Engineer: The target is ribosomal protein L7Ae/L30e/S12e/Gadd45 from Eubacteriales: MLYDLENTIQIVGTKQTIKHLEKGDAKVVFVAKDADDRVTGQVVELAKAKNVQVEFVDTMKELGEKCNIEVKTAVAAIIA

The starting antibody Fv, numbered sequentially along each chain, is: VH: EVQLQQPGPVLVKPGPSVKISCKASGFDITDHLMHWVKQSHGKSLEWIGLVSEDINLTYYNQQFKGKATLTVDTSSSTAYMDLNSLTSEDSAVYYCTRFGGEYGTFDVWGTGTTVTVSS VL: QIVLTQSPALMAASPGEKVTITCSVSSSDVKGFLHWYQQKSETSPKPWIYGTSNLASGVPVRFSGSGSGTSYSLTISSMEAEDAATYYCQQALRLPLTFGGGTKLEIK

Predicted complex (target, then binder):
Amino acid sequence: MLYDLENTIQIVGTKQTIKHLEKGDAKVVFVAKDADDRVTGQVVELAKAKNVQVEFVDTMKELGEKCNIEVKTAVAAIIA
Amino acid sequence: EVQLQQPGPVLVKPGPSVKISCKASGFDITDHLMHWVKQSHGKSLEWIGLVSEDINLTYYNQQFKGKATLTVDTSSSTAYMDLNSLTSEDSAVYYCTRFGGEYGTFDVWGTGTTVTVSS
Amino acid sequence: QIVLTQSPALMAASPGEKVTITCSVSSSDVKGFLHWYQQKSETSPKPWIYGTSNLASGVPVRFSGSGSGTSYSLTISSMEAEDAATYYCQQALRLPLTFGGGTKLEIK
Repeated sequence: MLYDLENTIQIVGTKQTIKHLEKGDAKVVFVAKDADDRVTGQVVELAKAKNVQVEFVDTMKELGEKCNIEVKTAVAAIIA
Repeated sequence: EVQLQQPGPVLVKPGPSVKISCKASGFDITDHLMHWVKQSHGKSLEWIGLVSEDINLTYYNQQFKGKATLTVDTSSSTAYMDLNSLTSEDSAVYYCTRFGGEYGTFDVWGTGTTVTVSS
Repeated sequence: QIVLTQSPALMAASPGEKVTITCSVSSSDVKGFLHWYQQKSETSPKPWIYGTSNLASGVPVRFSGSGSGTSYSLTISSMEAEDAATYYCQQALRLPLTFGGGTKLEIK
């Protein structure tokens, strides 16, 4: 990952990520490549429209582990 | 118009605490991360911390842990910072600011509150 | 924490001169999350340049921002009297958020 999560505040999940993209406080969005692209595509398009960088992570397992959660994670964002 | 209103200058004695308000108008304070910044005379800006009611989060710069307490009252759309155990080193201008906009900027700043701790 | 070092701390420029203010970032690339604020006497800081190179609303086009990695700059192509202010850089990549020490720009 080009962006590490050390000393950052994250939110996790598609719904929360869209909310923070719309609010304007999402700095970087992470999207798992093995997630359903019909759902993640909405996040990618919104991030592009908001000029927010998107980093793709190989698997939902890897993204979950990077966020220190024990579940597979399709989408996450840095917000602070 | 979007505004963050803070009280005017305060003069306080060393030892007790002061609570500084930050009244939001023109937006819903619960939708934003609210940050606080200290500016000492002749020094750069120092980040104190943030509070967000929406995600139930308060995060402090290590330098201000135990010194500052950040809260939000959603019913009055007001953020608060409580500074305890005041010393002359706490004399400064304190700003609340809204975190938002593209790339995560401080896009709205409060009017600033000058705190002077007398000896 | 990420330390931002601004240079110079104080400078003066005549009307029409090109001004360049720099912000050096200590240990790591801030990935373009580098912002500039303008502050005039007795007022709150104002967003000025965000995301390295984007002008905030109302900022004159004579201002520009550039940089990457650990080296960033704010440039005024032609100094105007109204540009006299203190300018702060700020990184927004990692907590604690940090500011440069400021550059006070005066008109000659």

Analyst: All structures and binding changes here are computed predictions, unconfirmed by measurement.

Engineer: The first step pairs heavy-chain G101S with light-chain L95W. The glycine grazes target G24, while the leucine packs against target N7, I9 and A80 and shares a backbone hydrogen bond with N7. What happens to binding?

Analyst: It likely drops sharply, so the starting design stays. No reliable pose emerges. Tryptophan may be too bulky for the leucine's site, but the two effects cannot be separated.

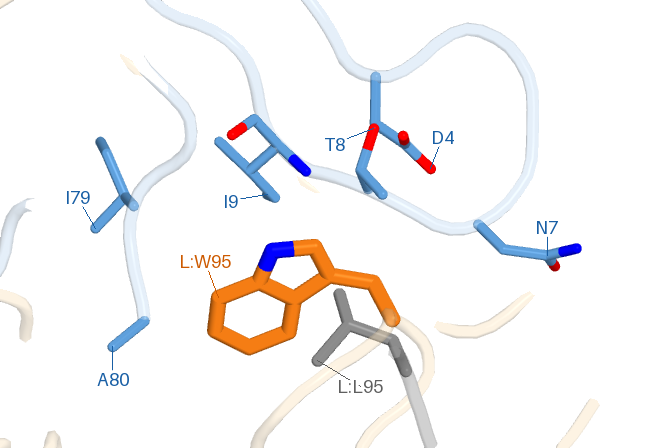
Light-chain L95W near target N7, I9 and A80, with the old side chain gray, the new one orange and target residues blue. Dashes in these pictures mark polar contacts in a single prediction; the text counts only contacts that most of the models share.

Engineer: Heavy-chain F99 rests against target D25, K27 and A80, and heavy-chain G104 has no steady contact. Are F99I and G104E expected to increase affinity?

Analyst: No, a decrease is expected, and neither is kept. The pose is uncertain, so there are no contacts to explain the loss.

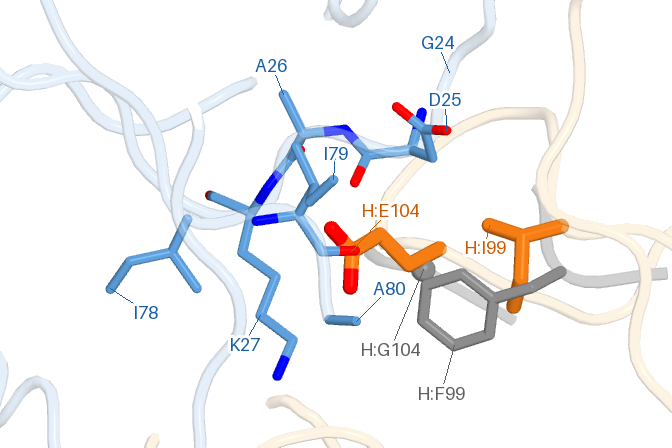
Heavy-chain F99I and G104E near target D25, K27 and A80.

Engineer: Light-chain L95H alone replaces the leucine lying against target N7, I9 and A80. Does it favor binding or disfavor it?

Analyst: It is predicted to disfavor it, so leucine stays. Again no dependable pose results. Both ring substitutions occur in losing designs, suggesting that this site prefers an aliphatic side chain.

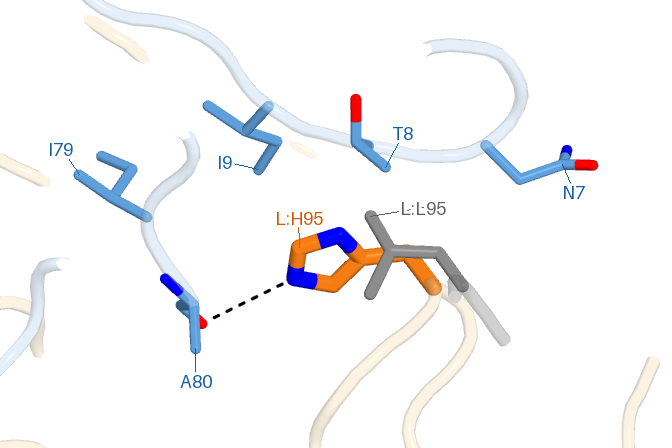
Light-chain L95H near target N7, I9 and A80.

Engineer: Light-chain V30 has no steady contact, while light-chain R94 forms a salt bridge with target D4 and a hydrogen bond to the target E6 backbone. Do V30D and R94Y weaken or strengthen the grip?

Analyst: They strengthen the predicted grip, and both carry forward. The tyrosine hydrogen-bonds to the target D4 backbone and packs against target D4, N7 and T8. Light-chain L93 also reaches target I78. The aspartate finds no steady partner, so the ring's broad contact may explain the gain, though it is not isolated.

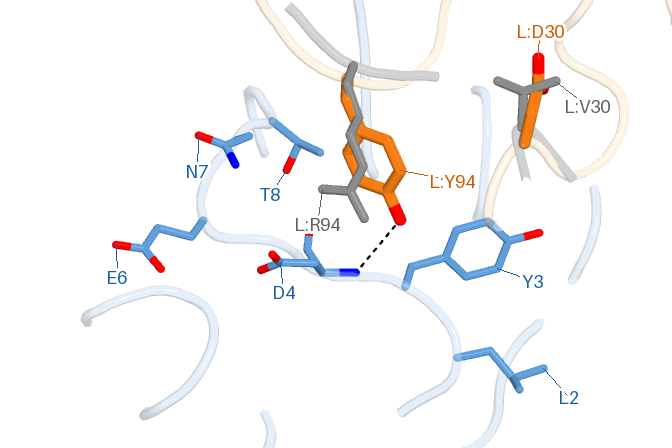
Light-chain R94Y and V30D near target Y3, D4, N7 and T8.

Engineer: With light-chain Y94W replacing that tyrosine on target D4, N7 and T8, would the binder hold more firmly?

Analyst: No, less firmly in the prediction, so tyrosine stays. Tryptophan covers the same residues plus target Y3, but the hydrogen bond disappears, and light-chain L93 leaves target I78. Extra surface apparently cannot replace the hydroxyl and the tyrosine's fit.

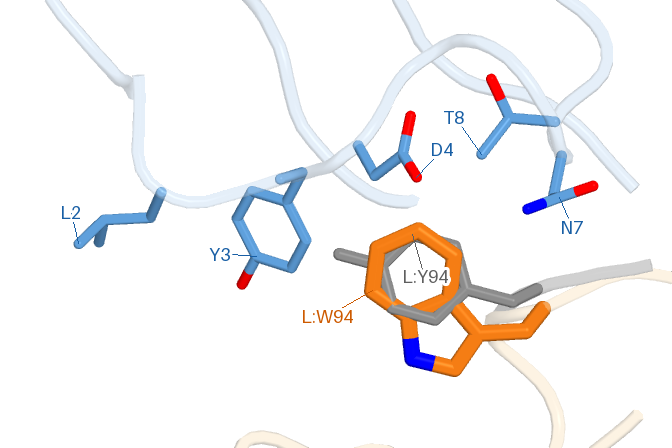
Light-chain Y94W near target Y3, D4, N7 and T8.

Engineer: Light-chain L93 touches target Y3 and I78. Should I worry about binding with L93K?

Analyst: Yes, binding is predicted to worsen, and leucine stays. Lysine keeps target Y3 and makes a backbone hydrogen bond to target K27, while light-chain Y94 also reaches target Y3. Packing against target I78 is lost, however, and that hydrophobic contact probably matters more.

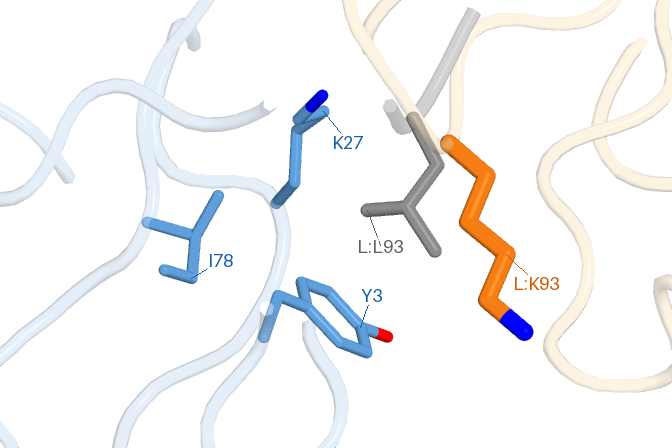
Light-chain L93K near target Y3, K27 and I78.

Engineer: The next step combines heavy-chain F99L with light-chain G32R. The phenylalanine lies against target D25, K27 and A80, and the glycine has no steady partner. What happens to binding?

Analyst: It likely goes up, making this the best design so far. Leucine retains only target K27, but arginine hydrogen-bonds to target Y3 and Q53. Light-chain D30 now bonds to and packs against target Y3, and heavy-chain I55 meets target H20. The new polar network may outweigh the losses, which include the heavy-chain D31 bond to target K23, but neither substitution can take sole credit.

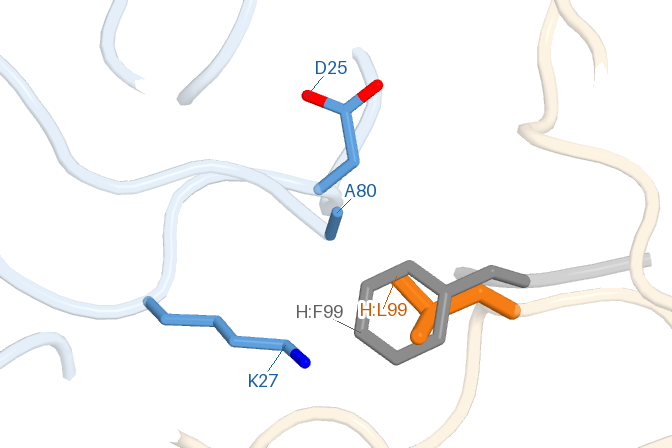
Heavy-chain F99L near target D25, K27 and A80.

Engineer: In the heavy chain, L33 touches target D25 and A80, E53 has no steady contact, and L99 touches target K27. Are L33M, E53L and L99Q expected to increase affinity?

Analyst: Yes, an increase is expected, and all three are kept. Methionine adds packing against target I79, glutamine hydrogen-bonds to that residue's backbone, and the new leucine makes no lasting contact. Heavy-chain I55 shifts from target H20 to I79, heavy-chain D54 bonds to target H20, and heavy-chain L50 meets target I9. A closer fit around target I79 plausibly explains their joint gain.

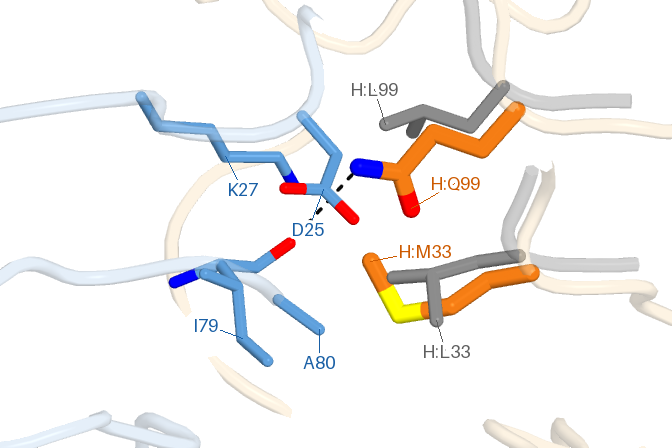
Heavy-chain L33M and L99Q near target D25, K27, I79 and A80.

Engineer: Heavy-chain I55 sits against target I79, and light-chain F33 against target K27 and V28. Do I55V and F33M favor binding or disfavor it?

Analyst: They disfavor it in the prediction and are dropped. Valine still reaches target I79, and heavy-chain Y103 gains packing against target N51, but methionine keeps only target K27. Losing the ring's contact with target V28 may be the cost, although the smaller valine could contribute.

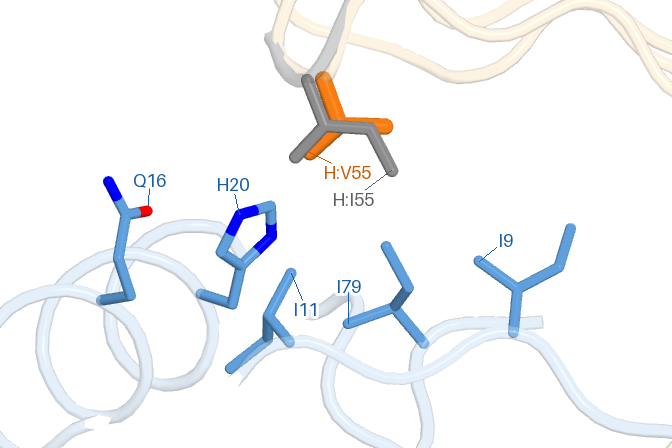
Heavy-chain I55V near target I11, H20 and I79.

Engineer: Heavy-chain E102 has no steady target contact. Does E102K weaken or strengthen the grip?

Analyst: Neither, as the modelled grip is essentially unchanged, and glutamate stays. Lysine finds no partner either, which probably explains why reversing the charge matters so little here.

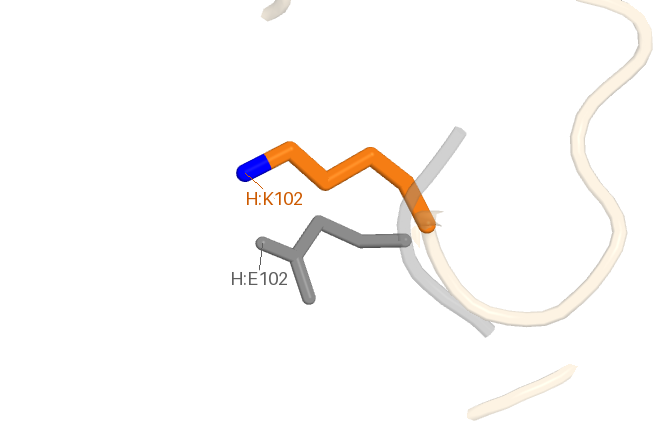
Heavy-chain E102K, with no target residue near enough to be drawn.

Engineer: Heavy-chain L50 packs against target I9, and heavy-chain G104 brushes target K27. With L50A and G104I, would the binder hold more firmly?

Analyst: No, it is predicted to hold far less firmly, so neither is kept. Isoleucine packs against target D25 and K27, but alanine no longer reaches target I9. Heavy-chain D54 loses its salt bridge to target K23 and its bond to target H20. Some contacts form elsewhere, yet removing bulk at one site and adding it at another may unsettle the fit.

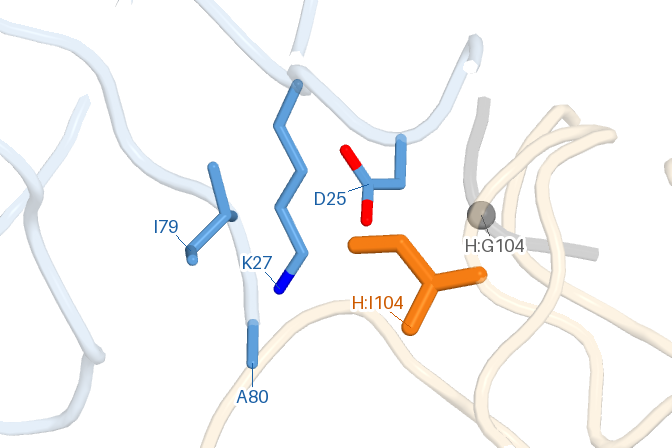
Heavy-chain G104I near target D25 and K27.

Engineer: Heavy-chain Y103 hydrogen-bonds to target N51. Should I worry about binding with Y103T?

Analyst: No, it is predicted to enhance binding, and it carries forward. Threonine only grazes target K27, but neighboring heavy-chain E102 now shares a backbone hydrogen bond with target G24 and packs against target G24 and V52. The smaller side chain seems to let the loop settle closer.

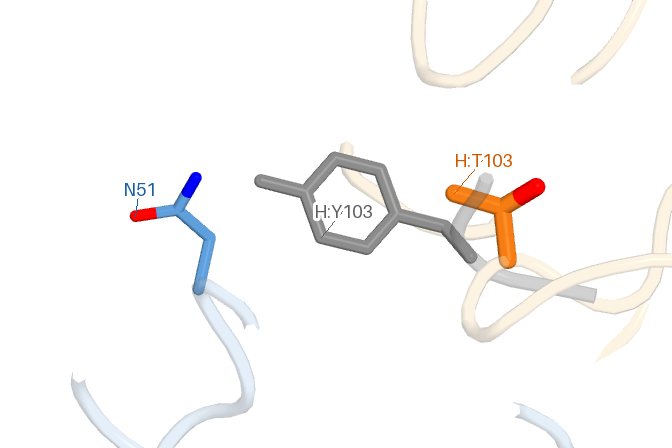
Heavy-chain Y103T near target N51.

Engineer: Heavy-chain E102 now lies against target G24, A26 and V52, while light-chain R32 bonds to target Y3 and touches target Q53. What happens to binding with E102K and R32G?

Analyst: It likely goes down, and both are dropped. Lysine keeps the backbone bond to target G24, but its packing moves to target N51. Glycine makes no steady contact, and light-chain D30 loses its bond to target Y3. Losing that network is a plausible cause, but the lysine may also matter now that its position touches the target.

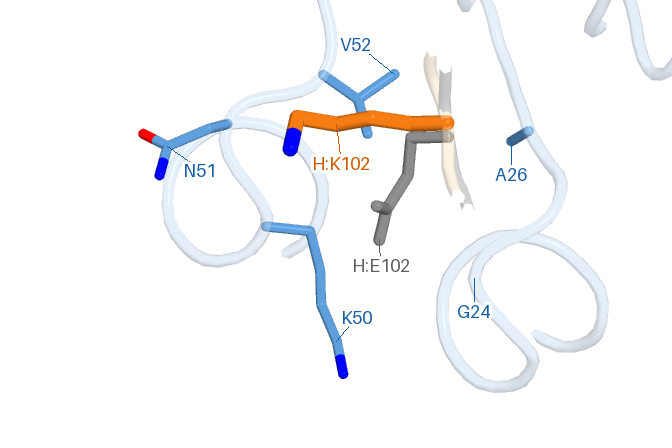
Heavy-chain E102K near target G24, A26, N51 and V52.

Engineer: Light-chain Y94 bonds to the target D4 backbone and covers target D4, N7 and T8. Is Y94L expected to increase affinity?

Analyst: No, a large decrease is expected, so tyrosine stays. Leucine touches only target N7, light-chain L93 loses target I78, and heavy-chain E102 loses target V52. Together with the tryptophan result, this suggests that the site rewards both a ring and a well-placed hydroxyl.

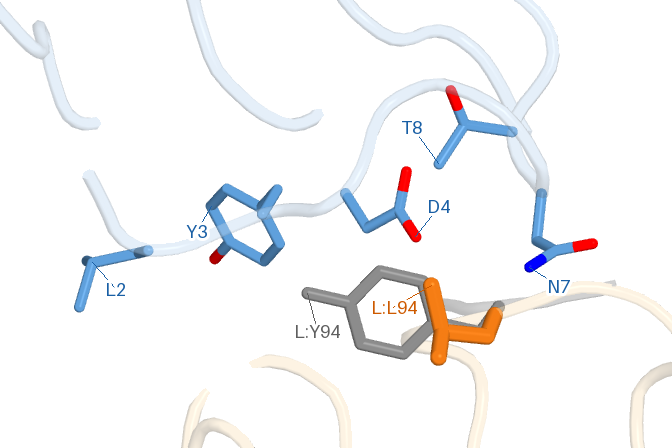
Light-chain Y94L near target D4, N7 and T8.

Engineer: Heavy-chain G101 skims target G24 and D25. Light-chain F33 touches target K27 and V28, and light-chain L93 touches target Y3 and I78. Do G101R, F33L and L93R favor binding or disfavor it?

Analyst: They strongly disfavor it in the prediction, and none is kept. Heavy-chain R101 reaches target K23, while heavy-chain E102 loses its packing against target G24 and V52. Light-chain L33 keeps only target K27. Light-chain R93 keeps target Y3 and bonds to the target L2 backbone but gives up target I78. The lost hydrophobic contacts echo earlier steps, though the blame cannot be divided.

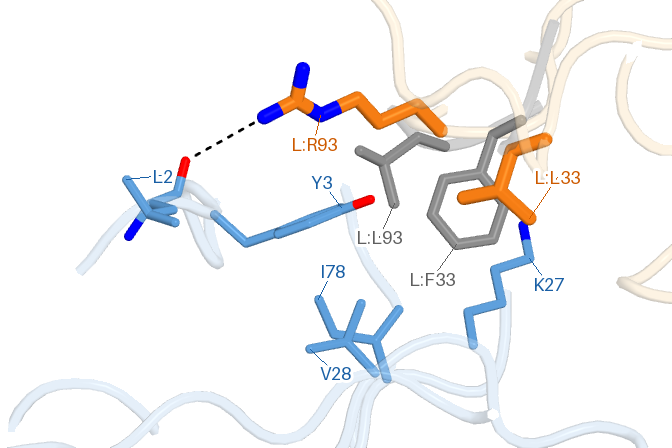
Light-chain L93R and F33L near target L2, Y3, K27, V28 and I78.

Engineer: Heavy-chain L50 and L57 both rest on target I9. With L50K and L57F, would the binder hold more firmly?

Analyst: No, far less firmly by prediction, so both leucines stay. No trustworthy pose emerges. A charge beside the nonpolar target I9, or crowding by the ring, is only a possible explanation.

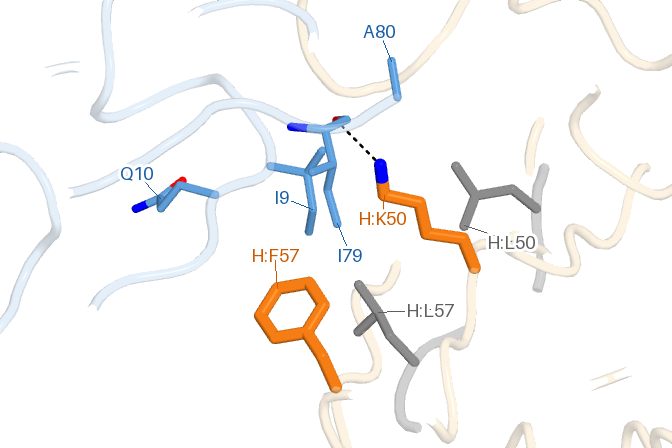
Heavy-chain L50K and L57F near target I9, Q10, I79 and A80.

Engineer: Heavy-chain G100 has no steady target contact. Should I worry about binding with G100N?

Analyst: No, binding is expected to improve, and the substitution is kept. Asparagine merely brushes target A80. Heavy-chain D31 regains its backbone bond to target K23, and heavy-chain M33 meets target I9 as heavy-chain L57 and Y59 leave it. Heavy-chain D54 loses its bond to target H20 and approaches the like-charged target D25. These mixed changes do not clearly explain the gain.

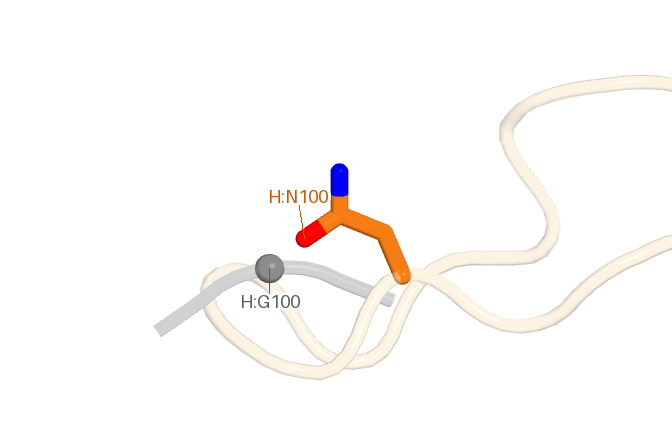
Heavy-chain G100N, with no target residue near enough to be drawn.

Engineer: Which design is best overall?

Analyst: The one carrying heavy-chain L33M, E53L, F99Q, G100N and Y103T with light-chain V30D, G32R and R94Y. It is predicted to bind far better than the start, with a confidently modelled interface: VH: EVQLQQPGPVLVKPGPSVKISCKASGFDITDHMMHWVKQSHGKSLEWIGLVSLDINLTYYNQQFKGKATLTVDTSSSTAYMDLNSLTSEDSAVYYCTRQNGETGTFDVWGTGTTVTVSS VL: QIVLTQSPALMAASPGEKVTITCSVSSSDDKRFLHWYQQKSETSPKPWIYGTSNLASGVPVRFSGSGSGTSYSLTISSMEAEDAATYYCQQALYLPLTFGGGTKLEIK

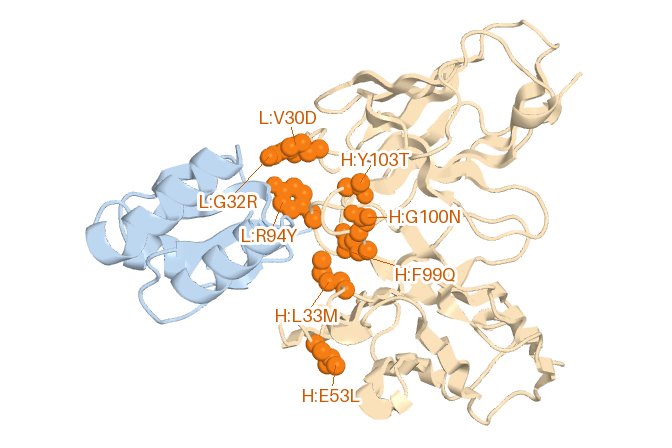
The final complex, with the target pale blue, the binder pale orange and side chains that differ from the start as orange spheres.

Engineer: What does this target want from a binder?

Analyst: In the light chain, the predictions favor tyrosine at 94 against target D4, N7 and T8, flanked by leucines at 93, on target Y3 and I78, and at 95, on target N7, T8 and I9. Single substitutions support all three. Combined steps also point to phenylalanine at light-chain 33, which ends up against target K27 and I78, and to light-chain D30 and R32 as hydrogen-bonding partners for target Y3.

In the heavy chain, they favor nonpolar M33, L50 and I55 over the patch formed by target I9, I11, I79 and A80, with acidic heavy-chain D54 facing target K19 and K23, though none is tested alone. The third heavy-chain binding loop fares best with polar Q99 and N100, a small T103, and glycines retained at 101 and 104.

The predictions argue against positive charge at light-chain 93, rings at light-chain 95, and tryptophan or leucine at light-chain 94. Less certainly, they also discourage shrinking or charging heavy-chain L50 and removing the ring at light-chain 33.